# A nanobody against a mussel C-type lectin

The nanobody covers a mixed surface on C-type lectin superfamily 17 member A from Mytilus. A helix and a neighboring loop present aromatic and aliphatic side chains, bordered by polar, largely acidic loops.

Target sequence: MGLIYAVLFAGLYITVSEGCIDGWVQHNDMCYFLSHDKATWYEALAVCSSVFGTLAEPSSADLQNFLVSQIPKNSSFPHQHFKYWIGISDVFKETHWMFISTQQLVSKTFWYPGEPNNNIATGLDNTDEDCVLFNWDGKGSWNDFSCTSRYLFICQKEDADVNVIG

Starting nanobody: QVQLVESGGGLVQAEGSLRLSCLVSGDPKNVYSWGWYRQAPGKQREFVARIIILGYIGYADSVRGRFTISKDNSKKTLYLQMGSLQPEDTAVYYCRLLNYYDYWGQGTQVTVSS

The two are predicted to dock like this:
């Protein structure tokens, strides 16, 4: 739970929040939200943006392990894993996996063995846009999938926001 | 109902330029992706350029730096400005809108002569 206080200054509210809002989990200087509803990758990106965040961008083994630790286990079907959209896609440069926030190539990857396979498209031609699912194997491995498929998603945002309301 | 109509194709000399237009009729809601694709004879249709939600833009490697995608929401038109055209750019060019539905135009022929 974060502390929120406001200071009135010349008719402006300045809000300073500490930590993460309810329902978000903190790791280092970032907050993460694991959704309870499924969405397309595009819808998920818009939802994360609406709260001043983006889709999560797991760039290190440490963050990978943290995010896996936050995923609920499916006690009724232990071999079925909850899978989440993350902020990596080839929509900017075909066959090149890039972070959505920076449009830079992902250098450290965590692909499930044999992935990415680049042509899982179910259409009649090579027109599908591919996005990355997190936790394909229950251990945080990545798989590429059609961006229009519906899955859970992970948002990220900075944990110490200072908002100036003019 | 939503319809897409491409125009601006034709015959052009190598190193020339063309601007394709895609006029969108109707009122498509919640569009995820606006794109240009092309299909050369005997080949699969391939991605050329797209604009996705929040204004992110992507290009195929073969056209990056030579082609520019843009849209004008007031005119309901998607554009593809094509420069430094080469014979390998010869294809039928298709406009695509993607939301819950996948809309395609009928295409416009671009022929680049050497």
């Amino acid at each position: 739970m974060g502390l929120i206080y406001a200071v009135l200054f010349a008719g402006l509210y300045i809000t300073v929040s500490e930590g993460c809002i309810d329902g978000w989990v903190q790791h280092n200087d970032m907050c993460y939200f694991l959704s309870h509803d499924k969405a397309t990758w595009y819808e998920a990106l818009a939802v994360c943006s609406s709260v001043f965040g983006t889709l999560a961008e797991p760039s290190s083994a440490d963050l990978q392990n943290f995010l896996v630790s936050q995923i609920p286990k499916n006690s009724s079907f232990p071999h079925q894993h909850f899978k989440y959209w993350i902020g990596i896609s080839d929509v900017f440069k075909e066959t090149h996996w890039m972070f959505i926030s920076t449009q830079q190539l992902v250098s450290k990857t965590f692909w499930y063995p044999g992935e990415p396979n680049n042509n899982i498209a179910t259409g009649l031609d090579n027109t599908d846009e591919d996005c990355v699912l997190f936790n394909w194997d229950g251990k945080g491995s990545w798989n590429d999938f059609s961006c229009t498929s519906r899955y859970l998603f992970i948002c990220q945002k900075e944990d110490a926001d200072v908002n100036v309301i003019g | 109902q939503v319809q897409l109509v491409e125009s601006g194709g034709g015959l052009v000399q190598a190193e020339g330029s063309l601007r394709l237009s895609c006029l969108v009729s109707g009122d498509p809601k919640n569009v995820y992706s606006w794109g240009w694709y092309r299909q050369a004879p005997g080949k699969q249709r391939e991605f050329v350029a797209r604009i996705i939600i929040l204004g992110y833009i992507g290009y195929a490697d073969s056209v990056r730096g030579r082609f520019t995608i843009s849209k004008d929401n007031s005119k309901k038109t998607l554009y593809l400005q094509m420069g430094s055209l080469q014979p390998e750019d010869t294809a039928v060019y298709y406009c695509r809108l993607l939301n819950y539905y996948d809309y395609w135009g009928q295409g416009t022929q671009v022929t680049v002569s050497s």

Numbering is sequential along each chain, not by an antibody scheme. The binder's CDR2 lies over target Trp41, Tyr42, Leu45 and Phe92, while CDR1 meets target Tyr42, Glu43 and Glu129. CDR3 and the framework reach the surrounding loops.

All structures and binding outcomes here are computed, not measured. Each step mutates the baseline, the best design so far.

## 1. Positions 58 and 96

Gly58→Glu with Arg96→Lys is predicted to destabilize the complex greatly. In the baseline, Gly58 grazes target Val91 and Phe92, and Arg96 hydrogen-bonds to the backbone of target Thr127. The variant has no reliable pose, so crowding by glutamate and lysine's shorter reach are only possible causes.

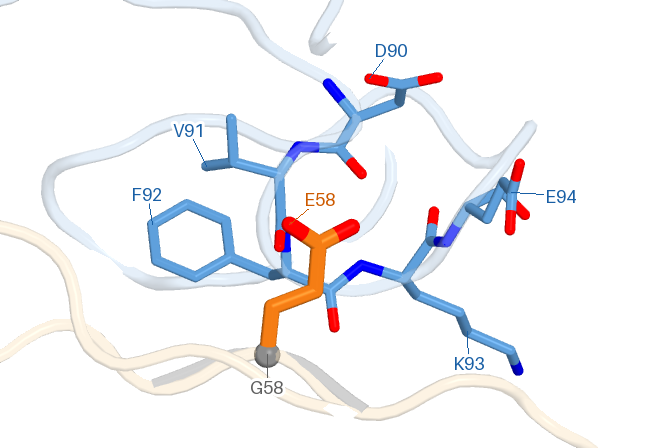
Gly58→Glu overlaid on the baseline pose near target Val91 and Phe92, with the old side chain gray, the new one orange and target residues blue. In every panel, a dashed line is a polar contact in that particular model; a bond that most other predictions lack is treated as absent in the text.

## 2. Position 50

Arg50→Phe comes out behind in the prediction. Arginine forms a salt bridge with target Glu129 and a hydrogen bond to the Val91 backbone. Phenylalanine can make neither, and lies against target Ala46, Ser49 and Ser50 in a different pose, suggesting that arginine helps orient the binder.

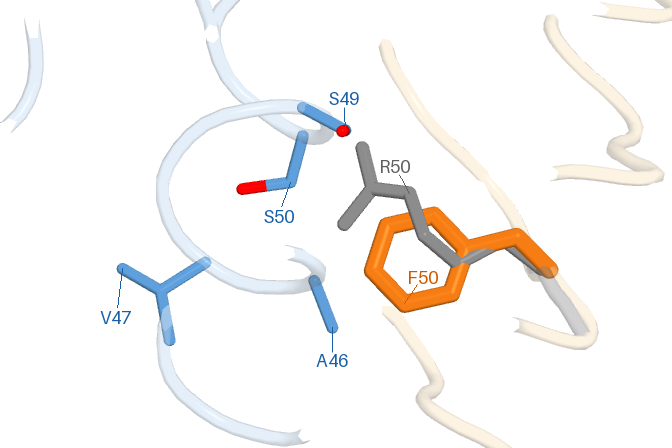
Arg50→Phe near target Ala46, Ser49 and Ser50, with the old binder overlaid on the new pose.

## 3. Positions 56, 58 and 98

Tyr56→Arg, Gly58→Asn and Leu98→Arg are expected to give a much weaker binder. Tyr56 rests on target Phe92 and Ile100, and Leu98 on target Thr148. The variant cannot be placed confidently, but a charge at binder position 56 probably suits that nonpolar patch poorly.

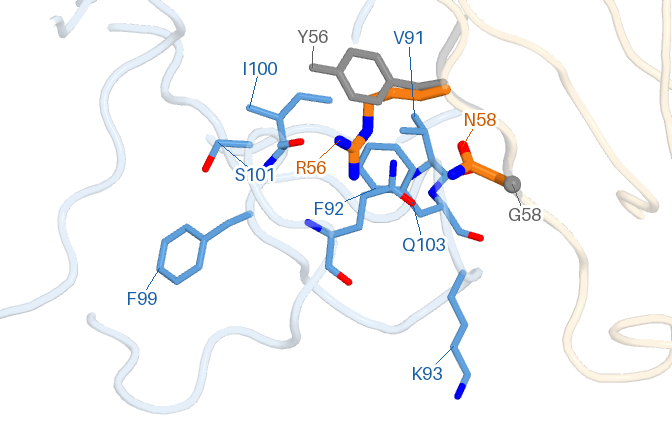
Tyr56→Arg and Gly58→Asn overlaid on the baseline pose near target Phe92 and Ile100.

## 4. Positions 32, 50 and 53

With Tyr32→Ser, Arg50→Trp and Ile53→Gln, the design falls far behind in the prediction. No convincing pose emerges. The mutations remove the partner of target Glu129 and replace two side chains covering target Tyr42 with polar ones; any of these could contribute.

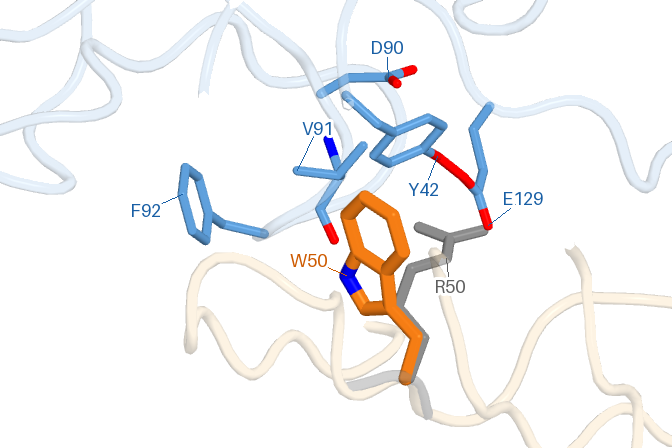
Arg50→Trp overlaid on the baseline pose near target Tyr42, Val91 and Glu129.

## 5. Positions 32, 58 and 100

Tyr32→Asn, Gly58→Ser and Tyr100→Trp are predicted to destabilize the complex severely. Tyr32 lies against target Tyr42 and Glu43, while the other two residues only brush the target. Losing that ring may matter, although the new geometry is uncertain.

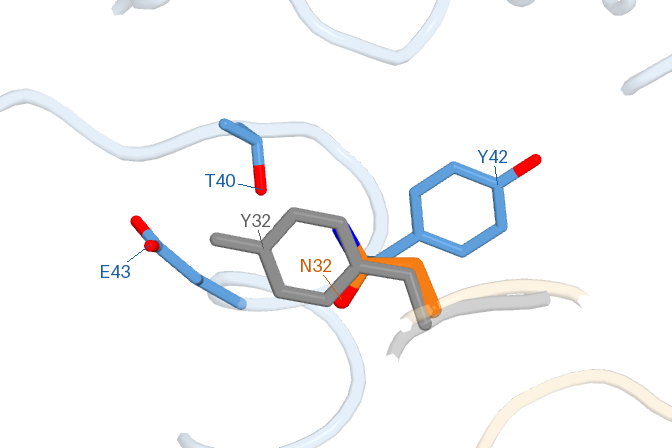
Tyr32→Asn beside target Thr40, Tyr42 and Glu43.

## 6. Positions 29, 33 and 53

Lys29→Gly, Ser33→Ala and Ile53→Val come out ahead in the prediction, and all enter the baseline. Binder position 29 makes no lasting contact either way, and alanine gives up serine's hydrogen bond to target Glu129. Val53 keeps the contacts with target Tyr42 and Leu45, and binder Leu98 now also reaches Tyr42. The helix may fit more snugly, but no single mutation can be credited.

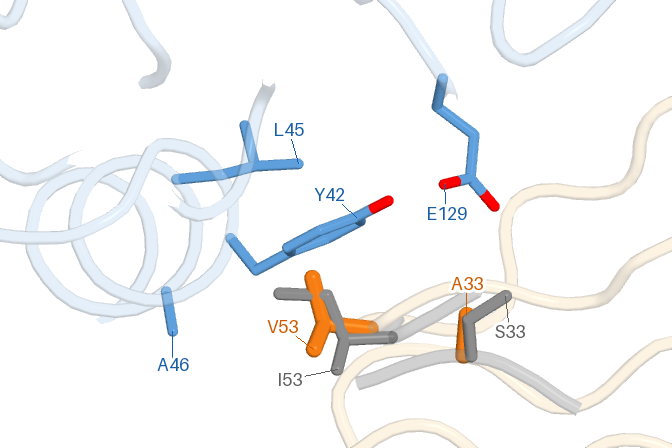
Ile53→Val and Ser33→Ala with target Tyr42, Leu45 and Glu129.

## 7. Position 54

Leu54→His is expected to make a far weaker binder. Leucine sits against Leu45 and Ser49 of the target helix, whereas the histidine variant has no dependable pose. A flat, polar ring is probably a poor substitute for this aliphatic contact.

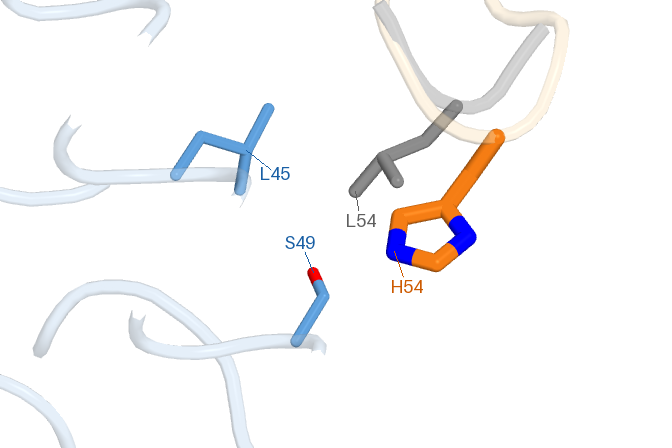
Leu54→His beside target Leu45 and Ser49.

## 8. Positions 52 and 58

The prediction puts Ile52→Thr with Gly58→Ala far behind. Ile52 covers target Trp41 and Tyr42, and threonine offers those rings less nonpolar surface. Alanine might also crowd target Val91 and Phe92, but both ideas are tentative without a settled pose.

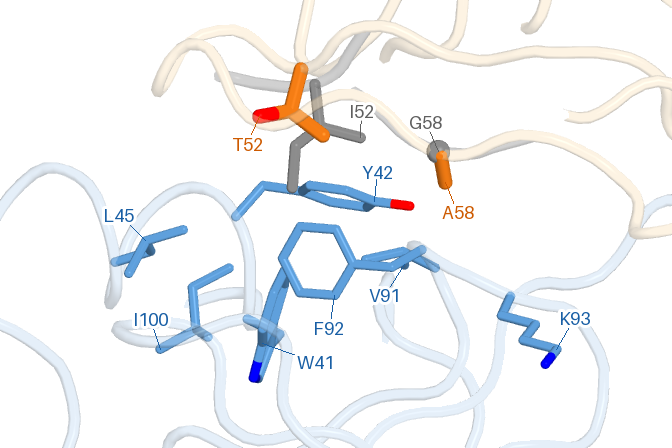
Ile52→Thr and Gly58→Ala overlaid on the baseline pose near target Trp41, Tyr42 and Phe92.

## 9. Positions 56 and 98

Tyr56→Gly with Leu98→Phe is predicted to destabilize the complex sharply. Glycine removes the ring spanning target Leu45, Phe92 and Ile100, and phenylalanine adds bulk where leucine meets target Tyr42 and Thr148. Either could explain why no clear binding mode emerges.

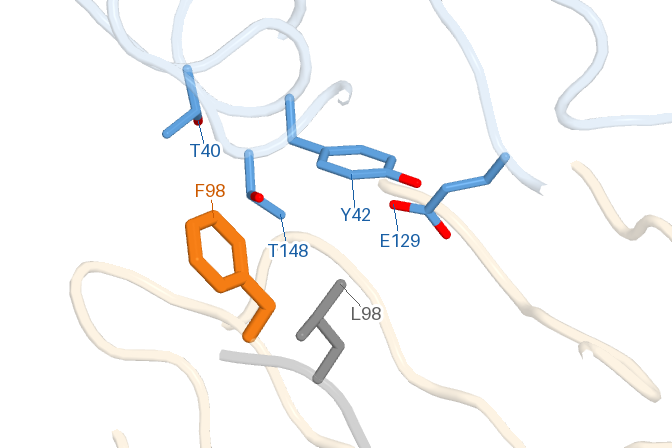
Leu98→Phe beside target Tyr42 and Thr148.

## 10. Positions 32, 57 and 98

Tyr32→Val, Ile57→Leu and Leu98→Arg come out behind in the prediction. Arg98 gains salt bridges to target Asp128 and Glu129, and Leu57 stays peripheral. However, Val32 keeps only target Tyr42, losing Thr40 and Glu43, and binder Val53 leaves target Leu45. The lost helix contacts appear to outweigh the new charge pairs.

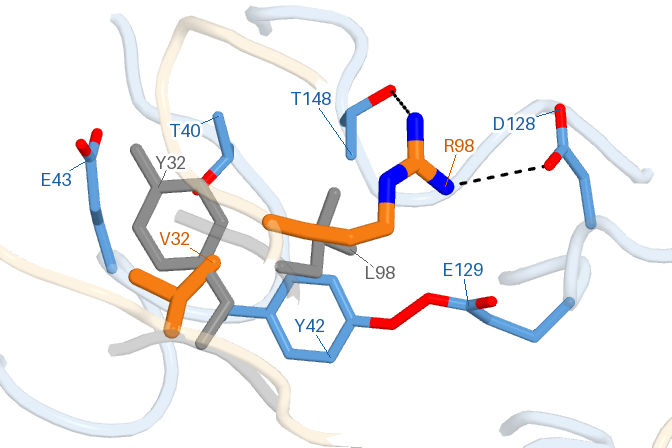
Leu98→Arg and Tyr32→Val with target Tyr42, Glu43, Asp128 and Glu129.

## 11. Positions 53 and 59

A much weaker binder is expected from Val53→Glu with Tyr59→His. His59 preserves the backbone hydrogen bond with target Phe92, while Glu53 retains target Tyr42 but loses Leu45. The likelier culprit is the carboxylate, which is costly to strip of water beside a hydrophobic surface.

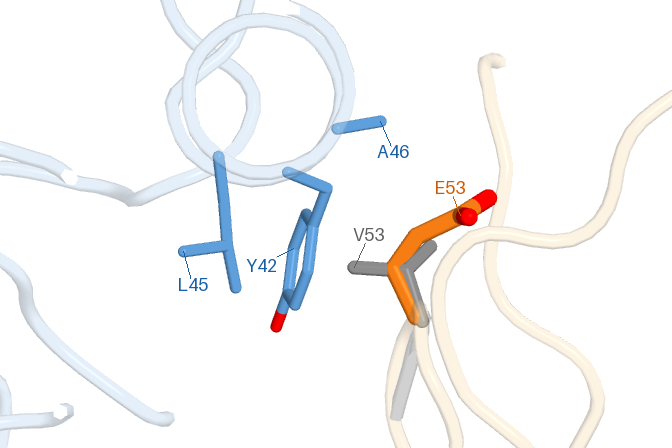
Val53→Glu beside target Tyr42, Leu45 and Ala46.

## 12. Positions 32, 96 and 98

Tyr32→Trp, Arg96→Ile and Leu98→Phe fall far behind in the prediction. Isoleucine cannot reproduce Arg96's bonds to target Glu129 and the Thr127 backbone, and the two bulkier side chains may crowd target Tyr42. The pose is too uncertain to distinguish these causes.

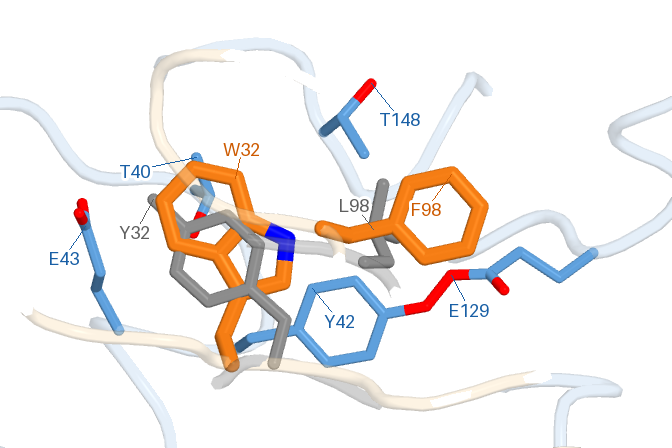
Tyr32→Trp and Leu98→Phe with target Tyr42, Glu43 and Thr148.

## 13. Positions 50, 58 and 98

Arg50→Phe, Gly58→Met and Leu98→Trp are predicted to destabilize the complex greatly. In an altered pose, Met58 meets target Phe92 and Ile100, and Trp98 touches and hydrogen-bonds to target Tyr42. These gains apparently cannot replace Arg50's links to target Val91 and Glu129.

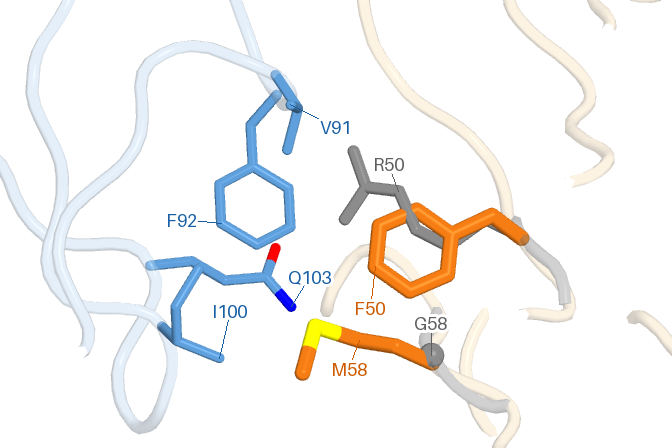
Arg50→Phe and Gly58→Met near target Val91, Phe92 and Ile100, with the old binder overlaid on the new pose.

## 14. Positions 50, 56 and 58

The variant with Arg50→Leu, Tyr56→Val and Gly58→Leu is expected to bind far more weakly. It lacks both the charge that pairs with target Glu129 and the ring over target Phe92, and finds no trustworthy pose. Hydrophobicity alone seems insufficient here.

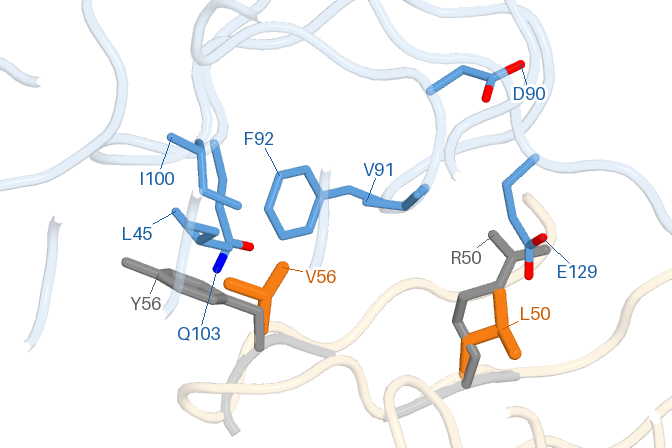
Tyr56→Val and Arg50→Leu overlaid on the baseline pose near target Phe92, Ile100 and Glu129.

## 15. Positions 32 and 59

Tyr32→Phe with Tyr59→Val is predicted to stabilize the complex, and both are carried forward. Phe32 loses the hydrogen bond to target Glu43 but still covers Thr40, Tyr42 and Glu43, suggesting that the ring matters more than the hydroxyl. Val59 keeps the backbone bond to target Phe92, and binder Tyr100 now rests against Glu43. The two contributions cannot be separated.

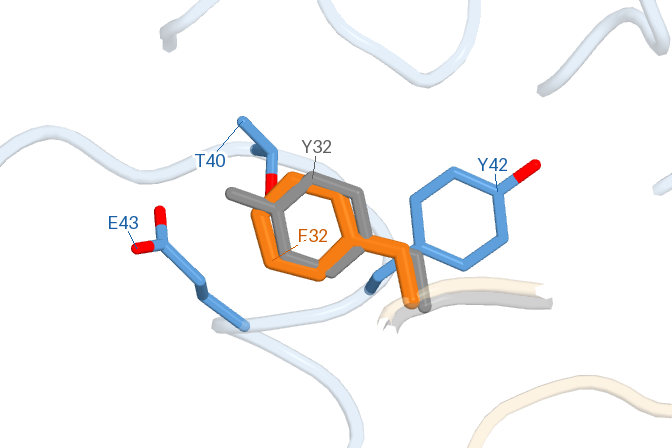
Tyr32→Phe beside target Thr40, Tyr42 and Glu43.

## 16. Position 100

Tyr100→Asp comes out ahead in the prediction and joins the baseline. Tyrosine touches and hydrogen-bonds to target Glu43, whereas aspartate forms a salt bridge with target Arg150. That attraction seems to outweigh repulsion from the nearby Glu43.

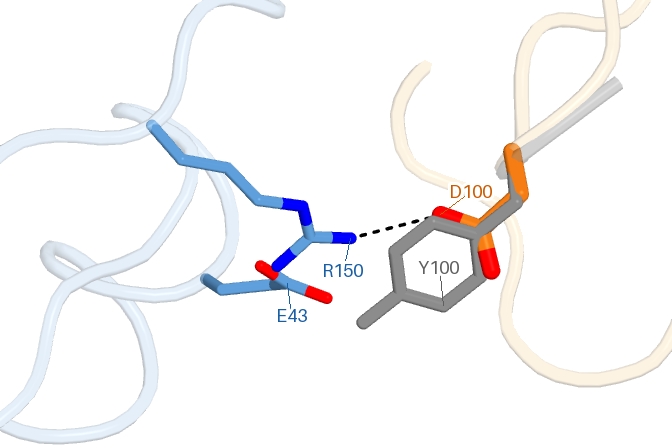
Tyr100→Asp with target Glu43 and Arg150.

## 17. Positions 32, 52 and 54

Phe32→Pro, Ile52→Leu and Leu54→Arg are expected to weaken binding greatly. Leu52 retains target Trp41 and Tyr42, but Pro32 loses target Thr40 and Arg54 loses target Leu45. Binder Arg50, Val53 and Asp61 also lose interactions with target Val91, Tyr42 and Lys93, respectively, suggesting that the disturbance spreads across the interface.

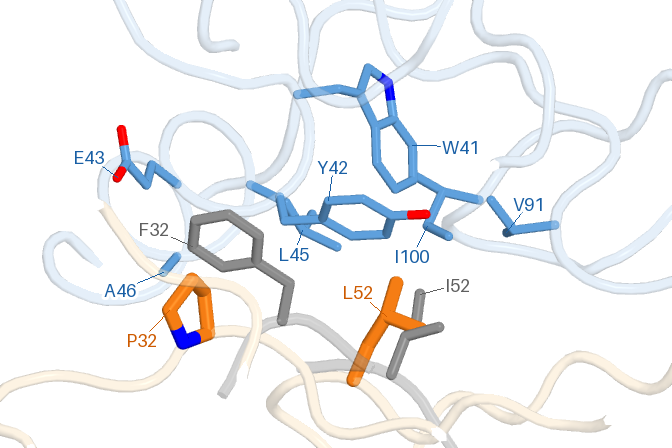
Ile52→Leu and Phe32→Pro with target Trp41, Tyr42 and Glu43.

## 18. Positions 53 and 59

Val53→Ile with Val59→Tyr, restoring two starting residues, comes out behind in the prediction. Ile53 still meets target Tyr42 and Leu45, and Tyr59 still bonds to the backbone of target Phe92. At least one valine appears to help, but the contacts do not show why.

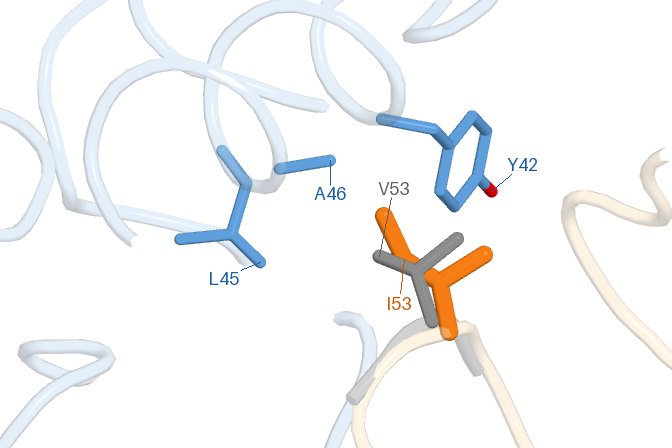
Val53→Ile beside target Tyr42, Leu45 and Ala46.

## What this target wants from a binder

The best design is the baseline from step 16, carrying Lys29→Gly, Tyr32→Phe, Ser33→Ala, Ile53→Val, Tyr59→Val and Tyr100→Asp. It comes out far ahead of the start in the prediction, with moderate confidence in its modelled interface.

Final nanobody: QVQLVESGGGLVQAEGSLRLSCLVSGDPGNVFAWGWYRQAPGKQREFVARIIVLGYIGVADSVRGRFTISKDNSKKTLYLQMGSLQPEDTAVYYCRLLNDYDYWGQGTQVTVSS

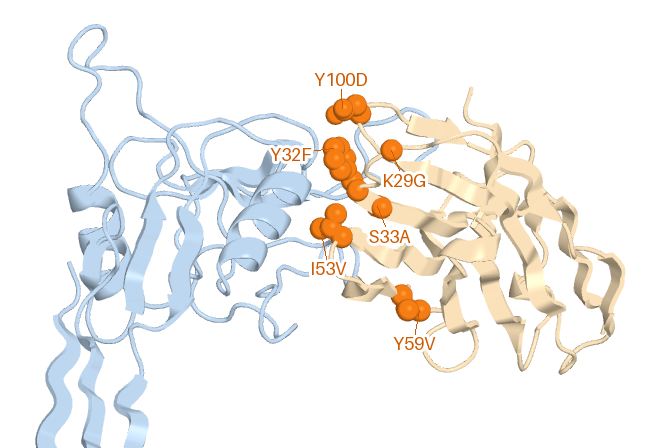
The final complex, with the target pale blue, the binder pale orange and side chains that differ from the start as orange spheres.

The predictions favor nonpolar coverage of the target helix around Tyr42 and Leu45, supplied by a phenyl ring at binder position 32 and aliphatic side chains at 52, 53, 54 and 98. Binder Tyr56 extends this coverage to target Phe92 and Ile100. Binder position 59 bonds through its backbone, and valine suffices there.

Around this core, the predictions favor complementary charges: binder Arg50 with target Glu129, Asp61 with target Lys93, Arg96 with target Asp128, and Asp100 with target Arg150. Of these, only Arg50 and Asp100 are supported by single mutations.

The predictions disfavor replacing binder Arg50, putting polar or charged groups at 53 or 54, and removing the rings at 32 or 56. Every variant that enlarges binder Gly58 or Leu98 also falls behind, though always alongside other mutations, so keeping them is a cautious choice rather than an established requirement.